Nanobody variants against a putative phage metallopeptidase domain-containing protein

The surface covered by the binder is a patch of helices and loops on a putative phage metallopeptidase domain-containing protein. The binder is a 123-residue nanobody with three recognition loops, CDR1, CDR2 and CDR3. All structures and binding effects here are computed, not measured in a laboratory.

Target sequence: MRYEHAPDIQQRVLKIARVLRMDYVNPARVICIRSYGSTARALARIWAFPKIFQVALNFKPYYIIEVISHLFDRLDEVEQDKTLIHELLHVPKTFSGGLVPHAYFDKRIDRKTVEELYRRYISQIHAESG

Starting binder: QVQLQESGGGLVQPGGSLRLSCAASGFTPNIYFDSWVRQAPGEGREWVSDIRYKDDKTFYADSVKGRFTIARDNVKNTLYLLMDSLKSDDTAVYYCARASLSQDFKREVEIHWGQGTQVTVSS

Co-folded model of the target and the binder:
């Protein structure tokens, strides 16, 4: 198991957050990592930074977005963007270091929500370049 | 549910060639890529090659690049691995695998494995 900083993923995640108006996402405190040799079946994972660690180590909230390199890198660009959008949806508006679960009260992180956000993202990027 | 059946393994001399086949049957929605993976005696599984389902783009491990060719026949629903210039360290059980994206909201990869076929390159 090997981890490396992923500056390419970093730039993509921050662009997605900006374009989709996720203003609560602090760009200095979302860190993107590539993993190699992982046995995980996920395309990507997001790691919380629980309050107890924040207090014990005197840190502010952070999030780590990990892409499982072998699986993620085989996606085309569309599916890569959707995967990164999915992980960002786990970041709560409080930016607390906790995670929004896939189902929480009347909200869901689901395929329909990710598809809608992807369409908004592409539409906004097209408008900015055109 | 998909079933994968490898064939074409065997004993070959160094410098020789083999063609492995993997016949797929059953239904797999949202196919992402097909792969060949090998496992030498006493070692972990080693990725060999992928072919992306959408556009047939191919990927190879450095250890096999230029010697092996992955191909898919969509009419026969069969994945191939053409192995040329075989070396003794290519000796392994070769597995085919089919990766699909889960339909659930977790965006997970489901991997279906074949039973494996033995390739032995005698020195």
């Amino acid at each position: 198991m090997r981890y490396e900083h992923a500056p390419d993923i970093q730039q993509r995640v921050l662009k997605i957050a900006r374009v989709l108006r996720m203003d609560y996402v602090n760009p200095a405190r979302v860190i993107c990592i590539r993993s190699y040799g992982s046995t995980a079946r996920a395309l990507a994972r997001i790691w919380a930074f629980p309050k107890i660690f924040q207090v014990a180590l005197n840190f502010k909230p952070y999030y780590i977005i990990e892409v499982i390199s072998h699986l993620f890198d085989r996606l085309d660009e569309v599916e890569q963007d959707k995967t990164l959008i999915h992980e960002l949806l786990h970041v709560p508006k409080t930016f607390s270091g906790g995670l929004v679960p896939h189902a929480y009260f009347d909200k869901r992180i689901d395929r329909k929500t990710v598809e809608e956000l992807y369409r908004r993202y592409i539409s906004q990027i097209h408008a900015e370049s055109g | 549910q998909v079933q994968l059946q490898e064939s074409g393994g065997g004993l070959v001399q160094p410098g020789g060639s083999l063609r492995l086949s993997c016949a797929a049957s059953g239904f797999t929605p949202n196919i992402y890529f097909d792969s060949w993976v090998r496992q030498a005696p006493g070692e972990g599984r080693e990725w060999v090659s992928d072919i992306r389902y959408k556009d047939d783009k191919t990927f190879y491990a450095d250890s096999v690049k230029g010697r092996f060719t992955i191909a898919r026949d969509n009419v026969k629903n069969t994945l191939y691995l053409l192995m040329d210039s075989l070396k003794s360290d290519d000796t392994a059980v070769y597995y085919c695998a089919r990766a699909s994206l889960s339909q659930d909201f977790k965006r997970e990869v489901e991997i279906h494995w074949g039973q494996g076929t033995q390739v032995t390159v005698s020195s």

Numbering runs sequentially along each chain, without an antibody scheme. Every replacement is in the binder, and each variant is built on and compared with the best design so far, initially the starting binder.

1. What is the effect of E108D with E110D on binding? The predicted effect is neutral. Both CDR3 side chains shorten but keep their negative charge. Neither this variant nor the starting binder can be placed reliably on the target, so there are no contacts to compare.

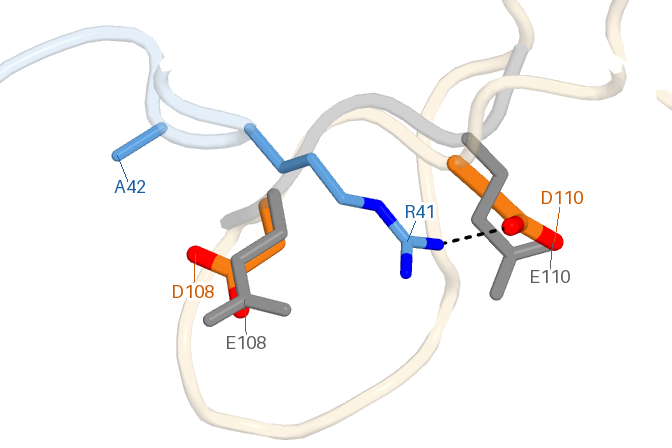
E108D and E110D near target Arg41 and Ala42, with old side chains gray, new ones orange and target residues blue. Dashes in these pictures mark polar contacts in a single prediction; the discussion ignores those that don't recur across predictions.

2. Is R107F harmful or helpful to the complex? It is predicted to be roughly neutral. An aromatic ring takes the place of a positive charge in CDR3, and the binder's position remains uncertain.

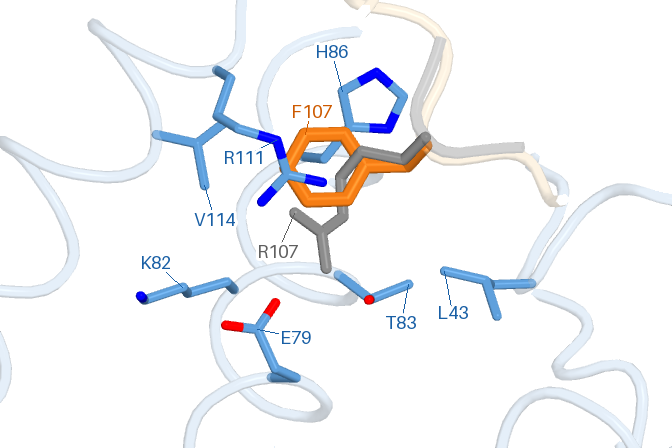
R107F with target residues including Glu79, Thr83 and His86.

3. How do R52F and L101H alter the interaction? The modelled interaction is diminished. CDR2 loses a charge and CDR3 gains a polar ring, but without a dependable structure or separate variants, neither can be singled out.

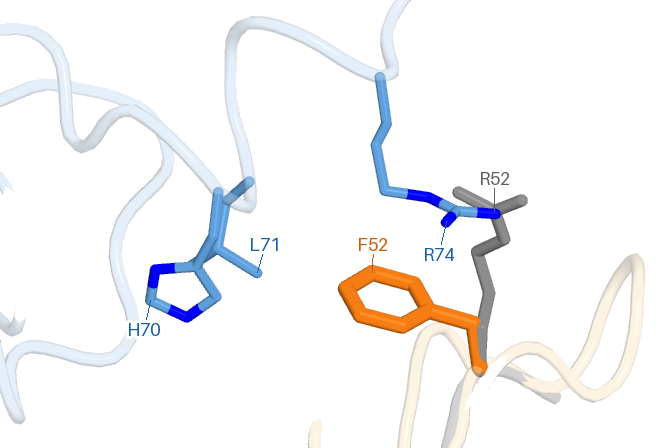
R52F near target His70, Leu71 and Arg74, with the old binder laid onto the new pose.

4. Were the binder to carry V109E, how would it fare? It is expected to do worse, so the starting binder remains the best design so far. A charge may be unwelcome at this hydrophobic CDR3 position, though no reliable contacts confirm that.

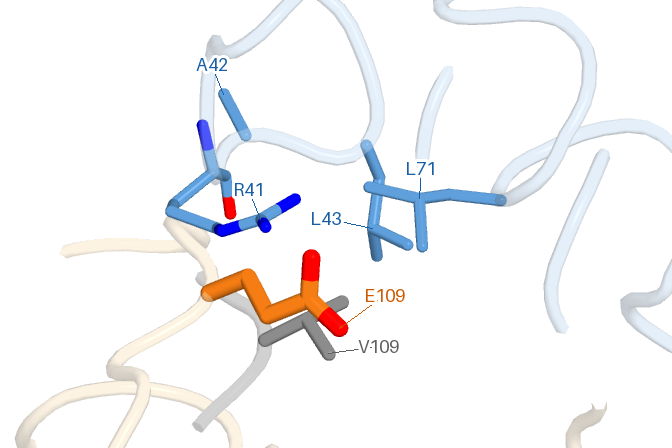
V109E near target Arg41, Ala42, Leu43 and Leu71.

5. Does F105G strengthen or weaken the complex? It strengthens the predicted complex and is carried forward. The previously unplaced binder now takes a defined position, with its Gly105 grazing target His86 and Arg111. Glycine has no side chain to contribute, so the gain may come from removing an obstructive ring or letting CDR3 bend differently.

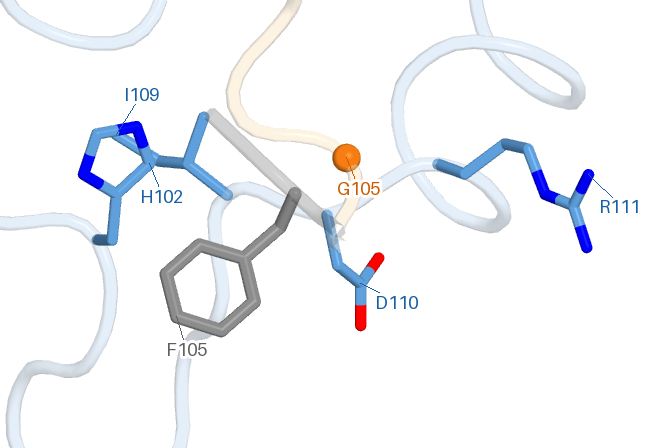
F105G near target His102, Ile109, Asp110 and Arg111.

6. How do K106N and R107Y affect the favorability of binding? It is essentially unaffected in the prediction, and neither is kept. Binder Lys106 rests against target His102, which asparagine only brushes. Binder Arg107 forms a salt bridge with target Glu79 and hydrogen bonds to that residue's backbone and to Thr83. Tyrosine gives these up but adds packing against target Leu43, Arg111 and Val114, perhaps compensating.

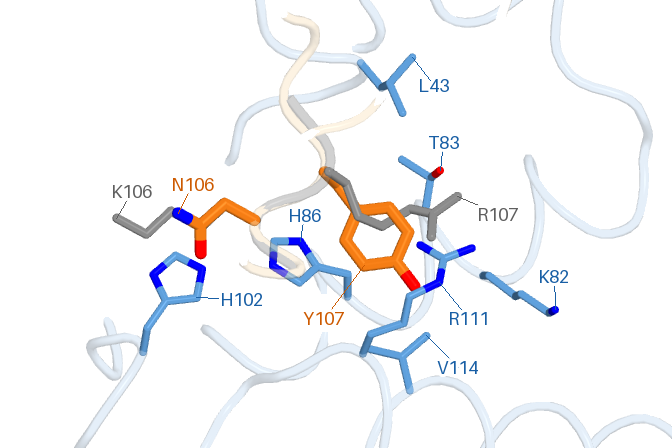
R107Y and K106N with target residues including Leu43, His86, His102 and Val114.

7. What effect does Y32L with R107Y have on binding? The computed effect is positive, and both enter the best design so far. In CDR1, leucine lies against target Leu75, as tyrosine does before it. Binder Tyr107 loses arginine's polar bonds and sits against target Thr83, His86 and Val114. Meanwhile, binder Arg52 gains contact with target Leu75 and Asp76, and binder Lys54 with Asp76. CDR2 may be seated better, but this variant alone cannot assign the credit.

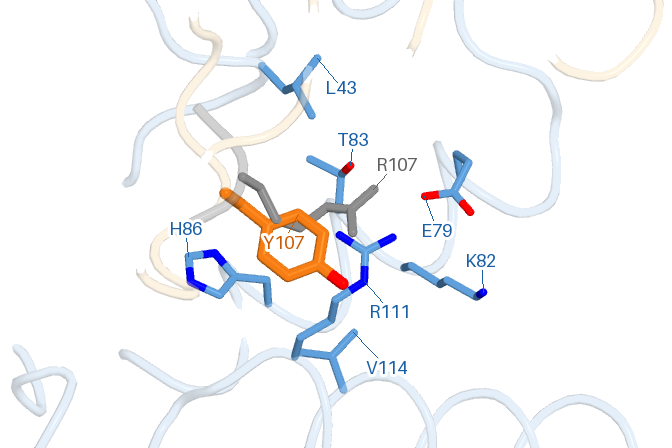
R107Y with target residues including Glu79, Thr83, His86 and Val114.

8. Does V109Q help or harm the complex? It is predicted to do neither, so valine stays. Binder Val109 shares a backbone hydrogen bond with target Arg41 and nestles among Arg41, Ala42, Leu43 and Leu71. Glutamine retains only the Leu43 contact but hydrogen bonds to target Thr83. That bond, with new contacts from binder Phe33 and Trp47, may offset the loss.

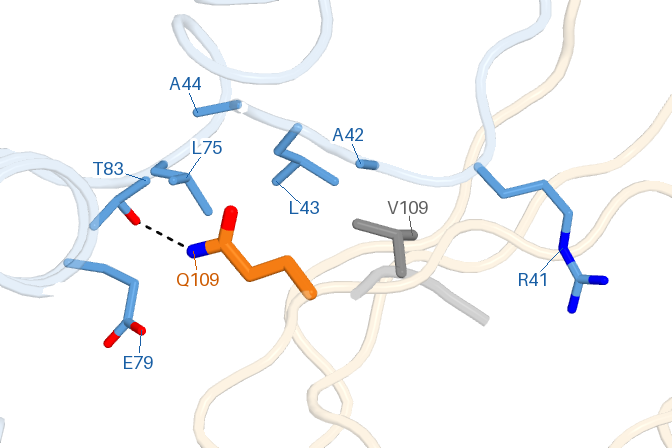
V109Q with target residues including Arg41, Leu43 and Thr83.

9. How does the interaction change with Y107I and V109L? It is greatly diminished in the model. The binder no longer has a reliable position, so its contacts around target His86 and Leu43 cannot be followed. Both new side chains are hydrophobic, which suggests that hydrophobicity alone is insufficient here, though either could be responsible.

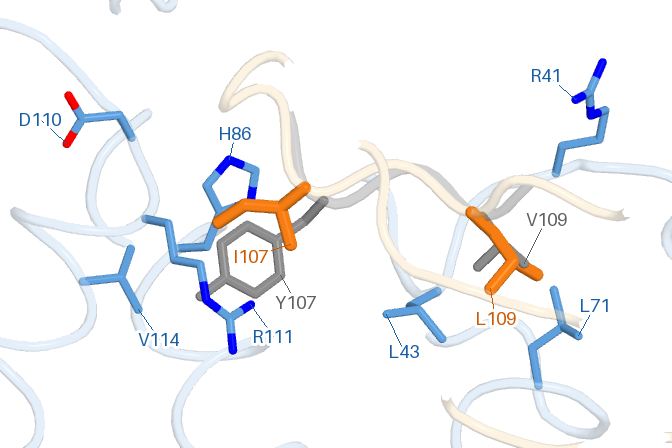
Y107I and V109L with target residues including Leu43, Leu71, His86 and Val114.

10. How would a binder carrying Y107R compare with the best design so far? It is expected to bind better, and arginine is kept. It gives up tyrosine's contact with target Val114 but restores the Glu79 salt bridge and the hydrogen bonds to the Glu79 backbone and Thr83. The backbone of binder Gly105 also bonds to target His86. This helix appears to prefer a long, positive hydrogen bond donor. The design now differs from variant 5 only by Y32L, which points to leucine as the useful change in variant 7.

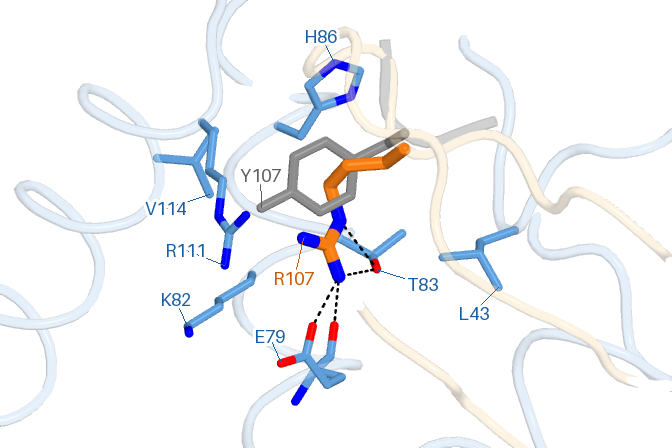
Y107R with target residues including Glu79, Lys82, Thr83 and His86.

11. Does E110D alone make the complex stronger or weaker? Its computed strength is about the same, and the replacement is set aside. Binder Glu110 has no lasting target contact, while aspartate just reaches target Arg41. Binder Ile111 loses its packing against that same arginine.

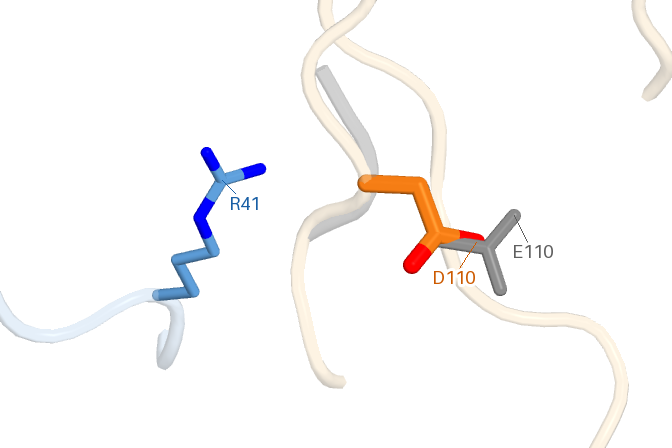
E110D beside target Arg41.

12. What happens to the favorability of binding with K54S and E110D? It is predicted to rise, and both are carried forward. Binder Ser54 hydrogen bonds to target Asp76 in place of lysine's salt bridge, and binder Asp110 now forms a salt bridge with target Arg41. Since E110D alone is neutral, serine seems to matter, either by itself or by helping the aspartate engage.

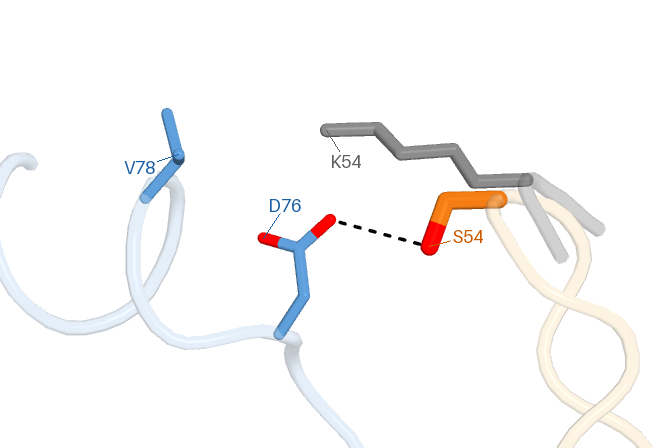
K54S near target Asp76 and Val78.

13. What is the effect of R107L on binding? The predicted effect is strongly negative. Leucine keeps a backbone hydrogen bond with target Leu43 and touches His86 and Glu87, but cannot make arginine's bonds to Glu79 and Thr83. Binder Gly105 also loses its bond to target His86. Leucine probably lacks both the polar tip of arginine and the broad ring that lets tyrosine partly compensate.

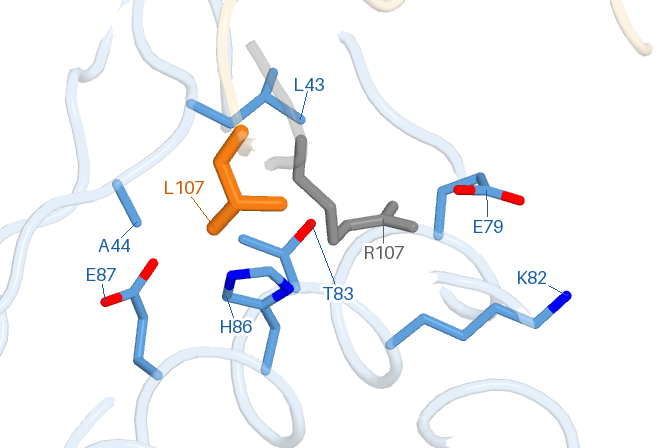
R107L with target residues including Glu79, Thr83, His86 and Glu87.

14. Are E108I and I111V harmful or helpful? Together they are very harmful to the modelled complex, whose arrangement becomes uncertain. Beforehand, binder Glu108 only skims target Arg41 and Ala42, and binder Ile111 only skims Arg41. Such light contacts do not explain so large a loss.

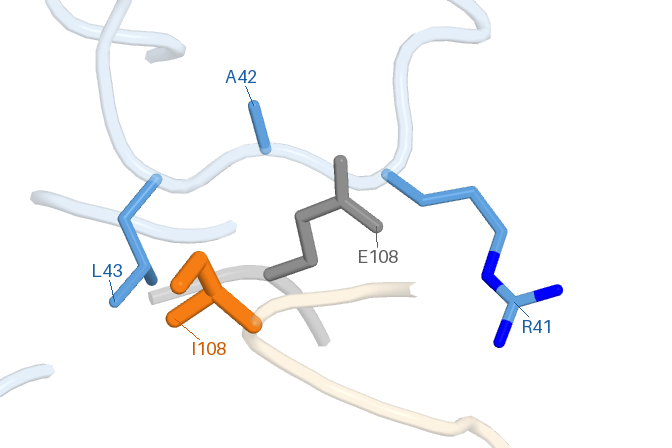
E108I near target Arg41, Ala42 and Leu43, with the variant laid onto the earlier design's pose.

15. How does N30S alter the interaction? It leaves the predicted interaction about the same and is not kept. Binder Asn30 makes glancing contact with target Arg111 and serine makes no steady contact, so there is probably little to lose at this CDR1 position.

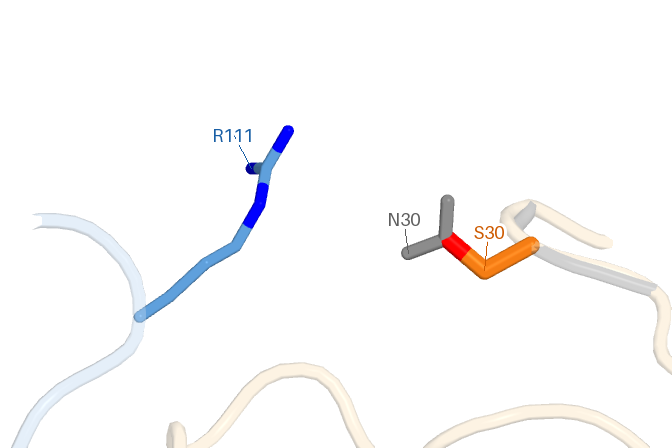
N30S near target Arg111.

16. With Q103E and K106R, how would the binder fare? It is expected to be on par with the best design so far, which stands. Binder position 103 loses a faint contact with target Arg111. Binder Arg106 lies against target His102, as lysine does, and adds a hydrogen bond, with no net benefit for the pair.

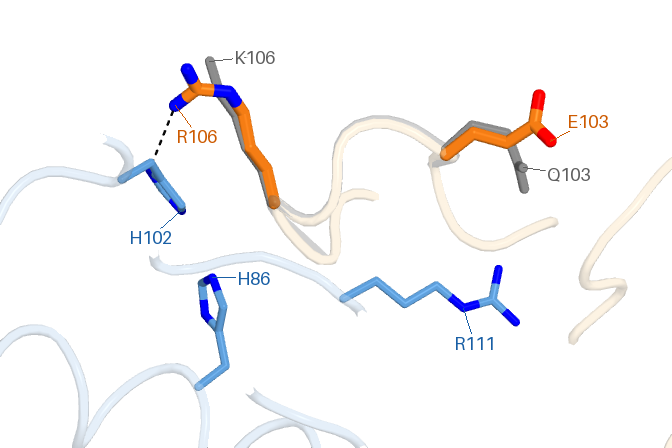
K106R and Q103E near target His86, His102 and Arg111.

17. Do D34E and I111F strengthen or weaken the complex? They strengthen it in the prediction, and both are kept. Where binder Ile111 only brushes target Arg41, phenylalanine settles against target Leu71, a suitable hydrophobic partner. Neither acid at binder position 34 holds a target contact. The ring is the more visible explanation, but an indirect contribution from D34E cannot be excluded.

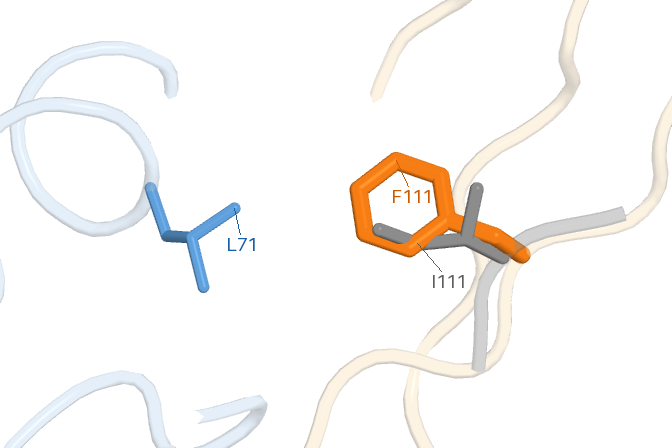
I111F beside target Leu71.

18. How is the favorability of binding affected by F59N? It goes down in the model, so phenylalanine stays. Binder Phe59, in CDR2, lies against target Arg74, and asparagine loses that contact. Aromatic rings pack well against arginine, and the small amide probably offers too little surface.

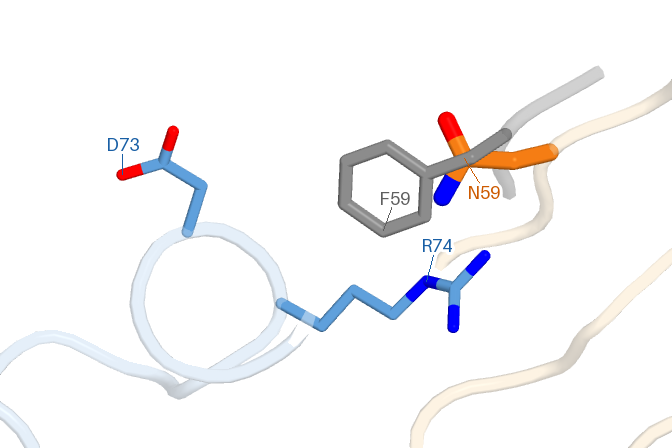
F59N near target Asp73 and Arg74.

The best design overall is variant 17, which differs from the start by Y32L, D34E, K54S, F105G, E110D and I111F. It is predicted to bind far better than the starting binder, and its interface is modelled with confidence.

Final binder: QVQLQESGGGLVQPGGSLRLSCAASGFTPNILFESWVRQAPGEGREWVSDIRYSDDKTFYADSVKGRFTIARDNVKNTLYLLMDSLKSDDTAVYYCARASLSQDGKREVDFHWGQGTQVTVSS

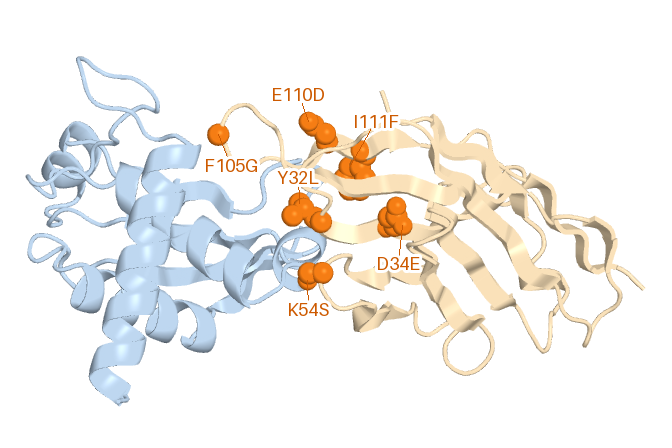
The whole final complex, with the target pale blue, the binder pale orange and side chains that differ from the start as orange spheres.

The predictions favor a binder whose CDR3 spans the target's Glu79 to His86 helix and its Arg41 to Leu43 loop. At binder position 107 they favor arginine, which bonds to target Glu79 and Thr83, and at 105 they favor glycine over a bulky ring. Binder Val109 pairs its backbone with target Arg41 and covers Leu43 and Leu71, although glutamine is tolerated there. Binder Asp110 offers a charge to target Arg41 and binder Phe111 a ring to target Leu71, each favored as part of a paired replacement.

The rest of the modelled interface gathers around target Arg74, Leu75 and Asp76. The arginine is met by the binder's aromatic Phe33, Trp47 and Phe59 and its acidic Asp50. The leucine is covered by binder Leu32 and Arg52, and the aspartate takes a hydrogen bond from the binder's small, polar Ser54.

In the binder, the predictions argue against leucine at 107, glutamate at 109 and asparagine at 59. They also disfavor R52F with L101H, Y107I with V109L, and E108I with I111V, without showing which member of each pair is responsible.